# Shaping a minibinder against a response regulator

The surface this binder covers is a largely hydrophobic helical face, dotted with hydroxyl groups, together with a neighbouring loop and the start of another helix. It belongs to a Terriglobus roseus response regulator with CheY-like receiver, AAA-type ATPase and DNA-binding domains, and the sequence used may represent just one domain.

Target: MQFTGVRAFVVDDDVIVASTLAAILRLHGFAVRYYIDPTEALADALVDPPNLLVSDVIMPILSGIDLALQIKALCPDCKILLFSGQADTVDFVQDAQRVDANLHIMPKPMKPSMLLEVISQKLMQN

The binder has 75 residues and meets the target through its helices 3 and 4.

Starting design: SMSKEEKVAKAIKDFLEKNKDKLSKKEQKKITNFILKDLDGFLDNAVDFVFDLGLDDEKRELLLKLFGIIAEILQ

Backbone model:
Amino acid sequence: MQFTGVRAFVVDDDVIVASTLAAILRLHGFAVRYYIDPTEALADALVDPPNLLVSDVIMPILSGIDLALQIKALCPDCKILLFSGQADTVDFVQDAQRVDANLHIMPKPMKPSMLLEVISQKLMQN
Amino acid sequence: SMSKEEKVAKAIKDFLEKNKDKLSKKEQKKITNFILKDLDGFLDNAVDFVFDLGLDDEKRELLLKLFGIIAEILQ
Repeated sequence: MQFTGVRAFVVDDDVIVASTLAAILRLHGFAVRYYIDPTEALADALVDPPNLLVSDVIMPILSGIDLALQIKALCPDCKILLFSGQADTVDFVQDAQRVDANLHIMPKPMKPSMLLEVISQKLMQN
Repeated sequence: SMSKEEKVAKAIKDFLEKNKDKLSKKEQKKITNFILKDLDGFLDNAVDFVFDLGLDDEKRELLLKLFGIIAEILQ
């Protein structure tokens, strides 16, 4: 189990995406909770923040960028990986990175093998 | 002695037989073909496959459990 002991939140308003990705991360040793409601992910992070957030950017009510910024405020060392097919505008990314340069936005479609490679690199960063 | 391909095929058969009342024969065939088509890379297509298959929550959890069993054999 490559990532044993790493707690991850997976957030996507599509239950199939969230649950399937969470299961794949668990196969690699992550202790994963998934959420289709980003406000529930944030409420849980207030109690016990994750080491890793993997989130869609575009979601109703609370965007993945806003979720990530609030979780980083709770846990500055949390690693953030965001996915979007529609939030690839330079302004959207630049605004998020002005607050925290460690935000990483990747395009969809997501391949789990590529996701795991990026996660491995981010967790090796100090 | 069995190859990894033979171990995977047997594990799929045993799992689906144990759960035969929970998945249709059409679903079972699709799942078997999906995994055996690309043993090294099927997980990269798993999100799209699960989405396209249109399973309810119970069936989806069952499929994800099978993926875990197969991944363990292949490690």

Every structure here is computed, as is every verdict on whether a swap helps, harms or maintains binding; none is measured. Each variant makes one swap in the incumbent, the best design so far, and is compared with it.

## L64Y

Q: What happens when L64, in the binder's helix 4, becomes tyrosine?

A: Predicted affinity falls. The leucine rests against the target's T20 and A23, whereas the tyrosine variant cannot be placed reliably on the target. The larger ring may be hard to accommodate in this particular design, but there are no dependable new contacts to check that against.

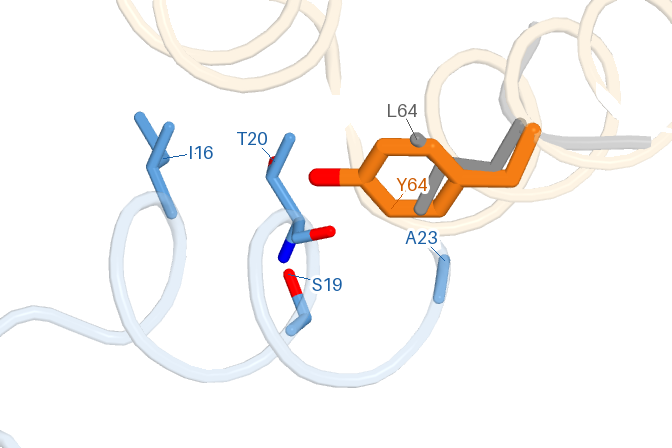
L64Y overlaid on the earlier pose near I16, S19, T20 and A23, with the old side chain gray, the new one orange and target residues blue. Here and below, any dashes link polar atoms that lie close in one sampled model; the description keeps to bonds found in a majority of the models.

## L43Y

Q: How does tyrosine fare in place of L43, in binder helix 3?

A: The modelled interface deteriorates. L43 only grazes the target's I24, L27 and P112, and with tyrosine the binding arrangement becomes uncertain. A bulky ring with a polar tip may suit this nonpolar patch less well than leucine.

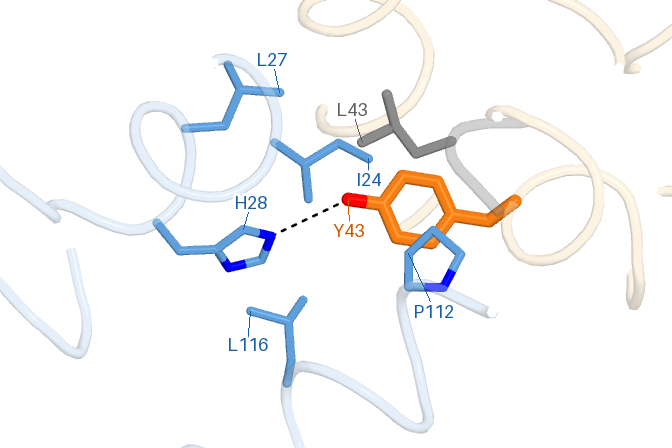
L43Y beside the target's I24, L27, H28, P112 and L116.

## R60K

Q: Can lysine stand in for R60 in binder helix 4?

A: The predicted effect is negative. Arginine lies against the target's I16 and hydrogen-bonds to S19, while the lysine variant yields no trustworthy complex. Both residues are positively charged, so arginine's reach and broad guanidinium group probably matter beyond charge alone.

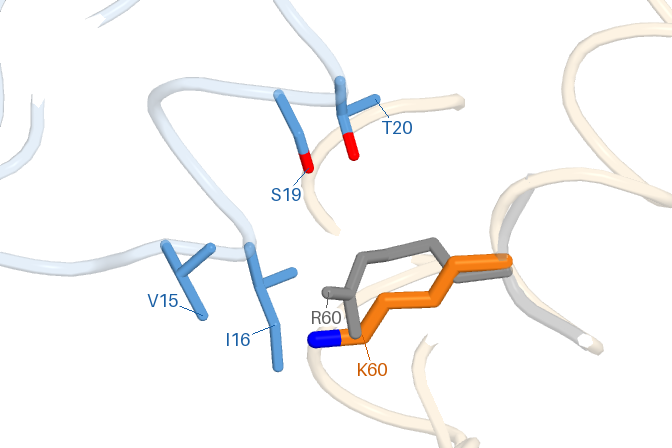
R60K overlaid on the earlier pose, with the target's V15, I16, S19 and T20.

## L64D

Q: What does aspartate do at binder position 64?

A: Predicted affinity drops. Leucine's contacts with the target's T20 and A23 give way to an unresolved placement of the binder. Aspartate is short and charged, so it plausibly covers less of this surface while being costly to strip of water.

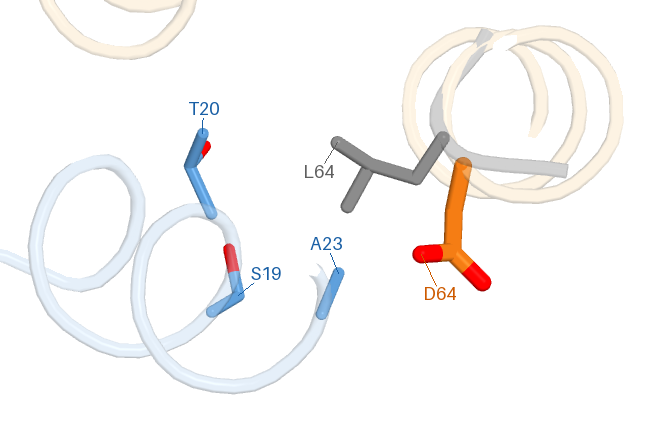
L64D overlaid on the earlier pose, with the target's S19, T20 and A23.

## D44S

Q: Suppose D44, in binder helix 3, becomes serine. What follows?

A: The modelled interface deteriorates. D44 sits against the target's P112 and S113 and hydrogen-bonds to both the side chain and backbone of S113. With serine, no reliable docking emerges. Backbone NH groups at the start of a helix welcome a carboxylate, and a short, neutral hydroxyl is probably a poor substitute.

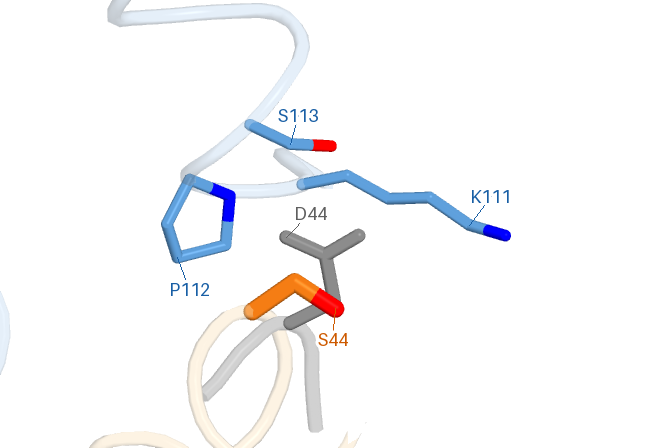
D44S overlaid on the earlier pose, with the target's K111, P112 and S113.

## D44T

Q: And if the binder's D44 becomes threonine?

A: Here the predicted effect is negative too. The binder's position becomes doubtful, leaving no evidence that threonine reproduces aspartate's bonds to the target's S113. It adds a methyl group to serine but still lacks the carboxylate, the likely missing ingredient.

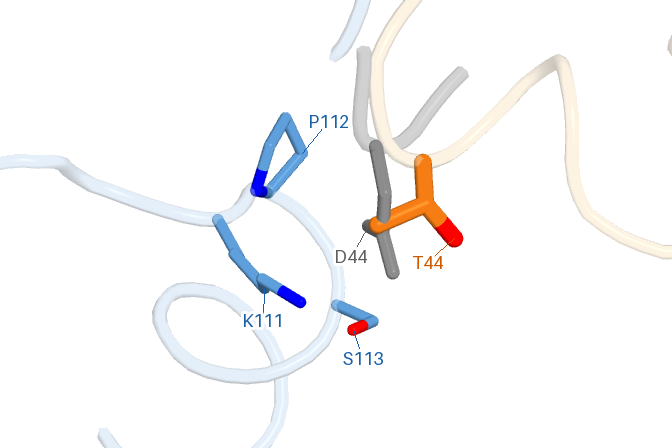
D44T overlaid on the earlier pose, with the target's K111, P112 and S113.

## V47I

Q: What comes of turning V47, in binder helix 3, into isoleucine?

A: Predicted affinity rises, and this variant becomes the incumbent. Both valine and isoleucine nestle against the target's V17 and T20. Since the partners are unchanged, the inference is that the extra carbon fills the same space more snugly while keeping the branched, nonpolar character.

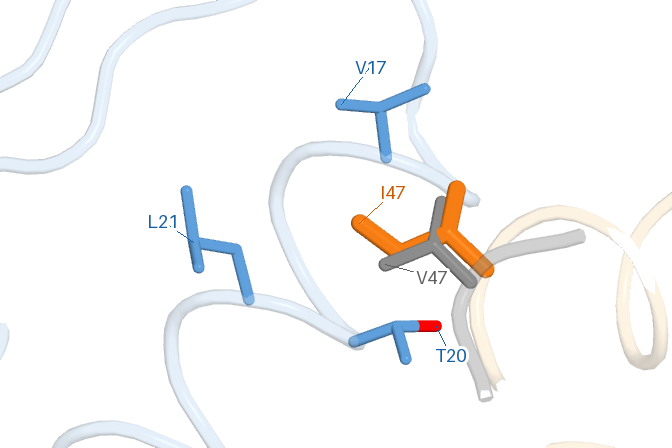
V47I beside the target's V17, T20 and L21.

## I70V

Q: What about shortening I70, in binder helix 4, to valine?

A: The modelled interface improves, so V70 joins I47 in the incumbent. Neither residue at position 70 makes lasting contact with the target, and the contacts therefore cannot explain the gain. A shift in how the binder's own helices fit together is one possibility.

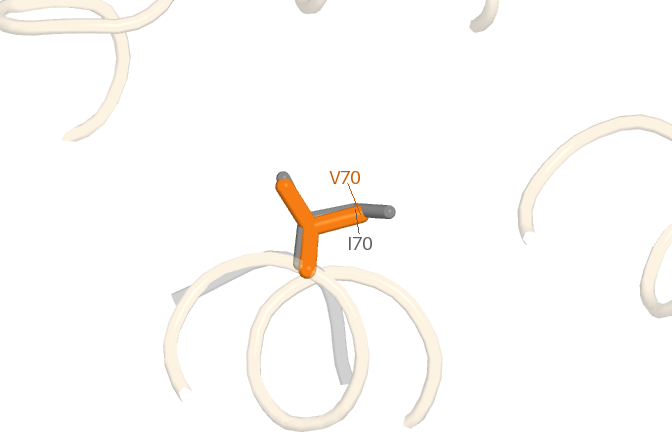
I70V, with no target residue near enough to draw.

## D44S with I47 and V70

Q: How does D44S behave in the updated binder?

A: Predicted affinity falls sharply. The incumbent's aspartate still touches the target's P112 and bonds to S113, and the serine variant again has no dependable placement. The swaps adopted elsewhere apparently do not make up for losing the carboxylate.

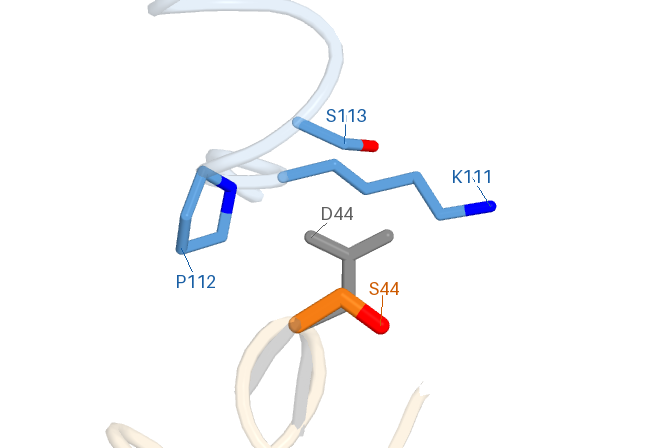
D44S in the updated binder, overlaid on the earlier pose near the target's K111, P112 and S113.

## F49L

Q: What is the effect of leucine in place of F49, in binder helix 3?

A: The predicted effect is negative. Neither side chain engages the target consistently, so the contacts offer no explanation. The aromatic ring may help support the binder's own fold.

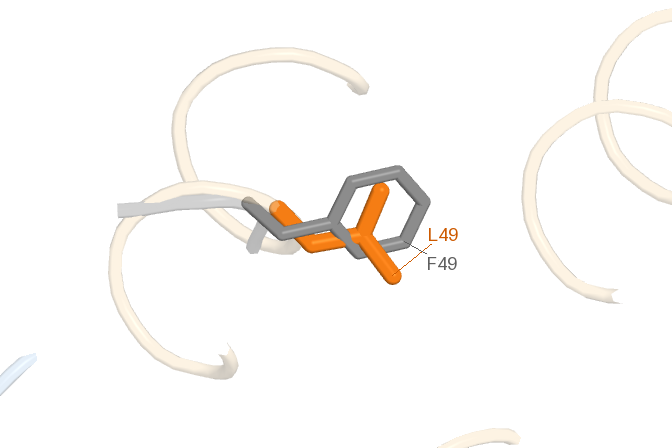
F49L, with no target residue close enough to appear.

## D44V

Q: How does valine do at binder position 44?

A: The modelled interface deteriorates badly, and the complex can no longer be modelled with confidence. Valine might seem a reasonable neighbour for the target's nonpolar P112, but its side chain cannot hydrogen-bond. It would presumably leave S113 without the partner that aspartate provides.

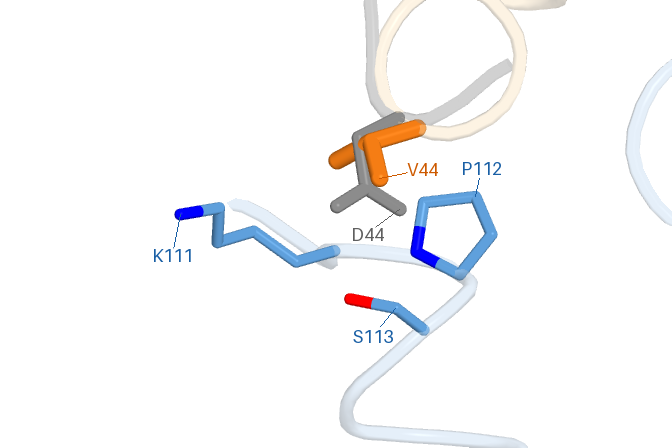
D44V overlaid on the earlier pose, with the target's K111, P112 and S113.

## D44E

Q: What if the binder's D44 is lengthened to glutamate?

A: Predicted affinity declines. Glutamate keeps contact with the target's S113, including the hydrogen bonds to its side chain and backbone, but loses P112. Among the replacements at this position, only this one retains a credible pose. That suggests the carboxylate secures the bonds, while aspartate's shorter length gives the closer fit.

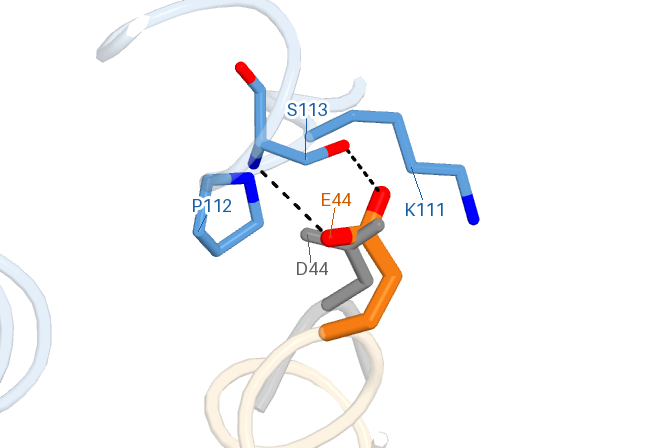
D44E beside the target's K111, P112 and S113.

## K65Q

Q: What happens when K65, in binder helix 4, becomes glutamine?

A: Predicted affinity is essentially unchanged, and the incumbent keeps its lysine. Neither residue has a persistent partner on the target, so the positive charge here seems to contribute little.

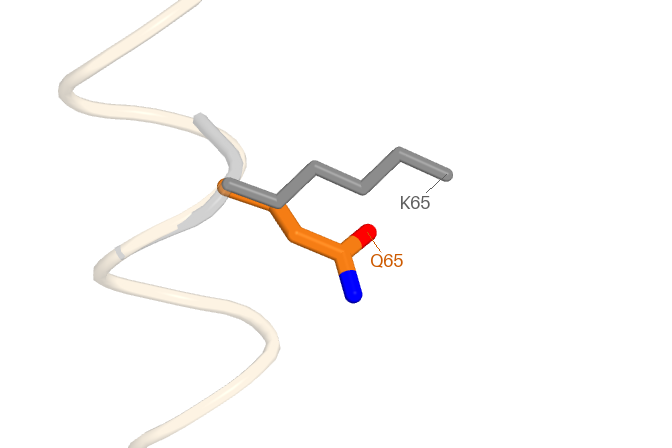
K65Q, with no target residue within drawing range.

## R60Q

Q: What does glutamine do in place of the binder's R60?

A: The predicted effect is strongly negative. In the incumbent, arginine lies along the target's V15 and I16 and hydrogen-bonds to S19; glutamine merely brushes I16. Taken with the lysine result, this suggests that arginine's length and its bonding tip work together.

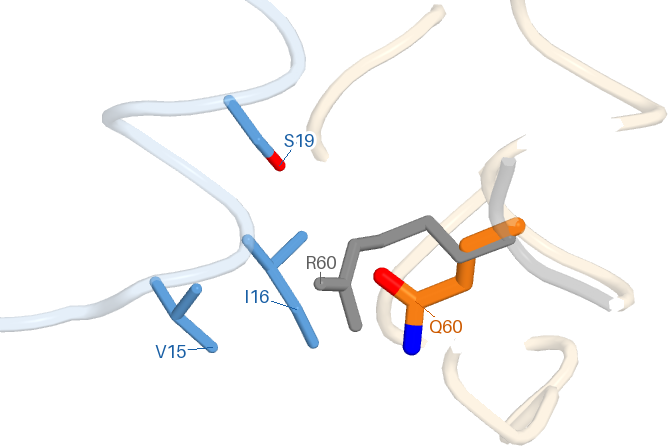
R60Q beside the target's V15, I16 and S19.

## F67L

Q: How does the design respond when F67, in binder helix 4, becomes leucine?

A: Predicted affinity falls. Phenylalanine makes glancing contact with the target's L27, and leucine has no regular contact at all. So faint a touch may not explain the whole loss, and the ring could also brace the binder internally.

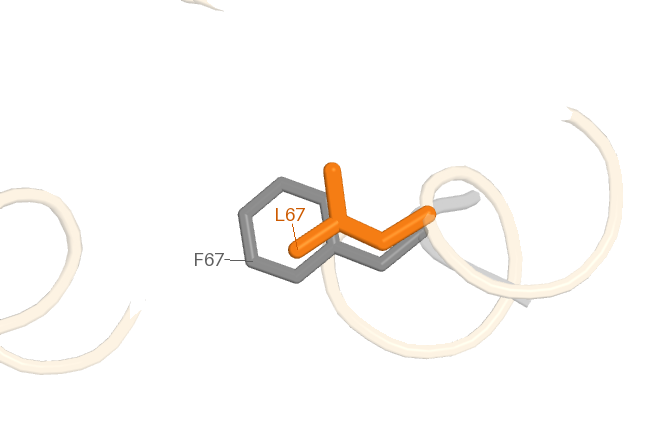
F67L, with no target residue near enough to be shown.

## L64Y with I47 and V70

Q: How does L64Y behave in the updated binder?

A: The modelled interface improves greatly, and this variant takes over as the incumbent. By this stage leucine contacts the target's S19, T20 and A23. Tyrosine keeps those contacts and adds hydrogen bonds to S19 and T20, including the T20 backbone. Elsewhere, the binder's L43 settles against the target's I24.

A ring tipped with a hydroxyl plausibly suits this partly polar patch, since it both covers the surface and bonds to it. Yet the same swap lowers predicted affinity in the starting design. The backgrounds differ only by V47I and I70V, which may seat the binder so that the ring fits, but no variant shows whether one or both are needed.

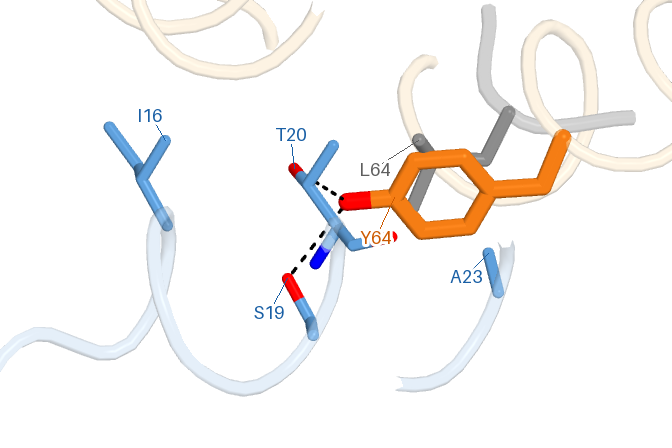
L64Y in the updated binder, beside the target's I16, S19, T20 and A23.

## F67E

Q: What follows from putting glutamate at binder position 67?

A: Predicted affinity plunges, and the incumbent stands. Phenylalanine's light touch on the target's L27 is replaced by a complex too uncertain to interpret. Glutamate removes the ring, as leucine does, and also brings a charge into a probably hydrophobic setting, which could disturb the interface or the binder's fold.

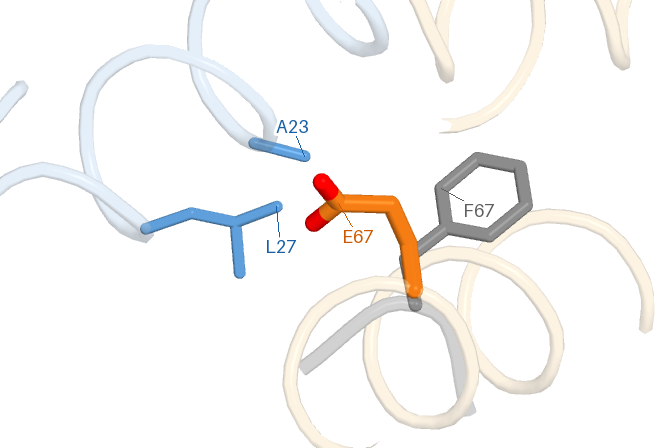
F67E overlaid on the earlier pose, with the target's A23 and L27.

## What the target wants from a binder

The best design overall carries V47I, I70V and L64Y. Its modelled interface is confidently placed and greatly improved over the start.

Final design: SMSKEEKVAKAIKDFLEKNKDKLSKKEQKKITNFILKDLDGFLDNAIDFVFDLGLDDEKRELLYKLFGIVAEILQ

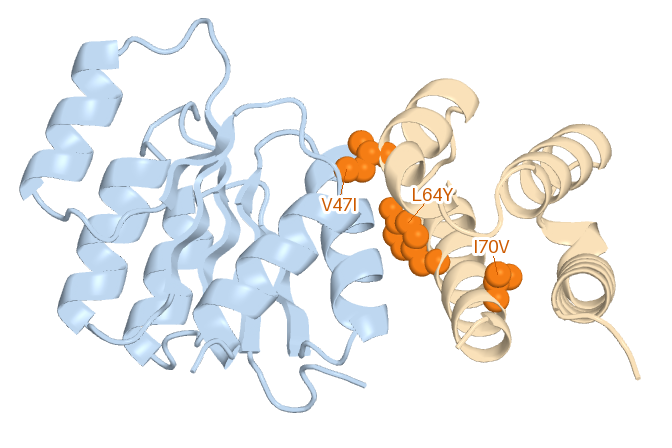
The whole final complex, with the target pale blue, the binder pale orange and side chains that differ from the start as orange spheres.

The predictions favor nonpolar side chains along binder helix 3: L43 against the target's I24 and L27, I47 against V17 and T20, and V50 and F51 against I16, although those last two binder positions go untested. On the same helix they favor aspartate at 44, which bonds to the target's S113 while staying close to P112.

On helix 4 they favor tyrosine at 64, covering the target's S19, T20 and A23 and bonding to the first two, with the gain seen only alongside I47 and V70. Arginine is preferred at 60, though its contacts are not among the main ones in the final model. Phenylalanine at 49 and 67 and valine at 70 are also preferred despite little or no target contact, while position 65 accepts lysine or glutamine.

The predictions argue against neutral or longer replacements for the binder's D44, tyrosine at 43, lysine or glutamine at 60, leucine at 49 or 67, and acidic residues at 64 or 67. Overall, they favor a snug hydrophobic fit with hydrogen-bonding groups that reach the target's S19, T20 and S113.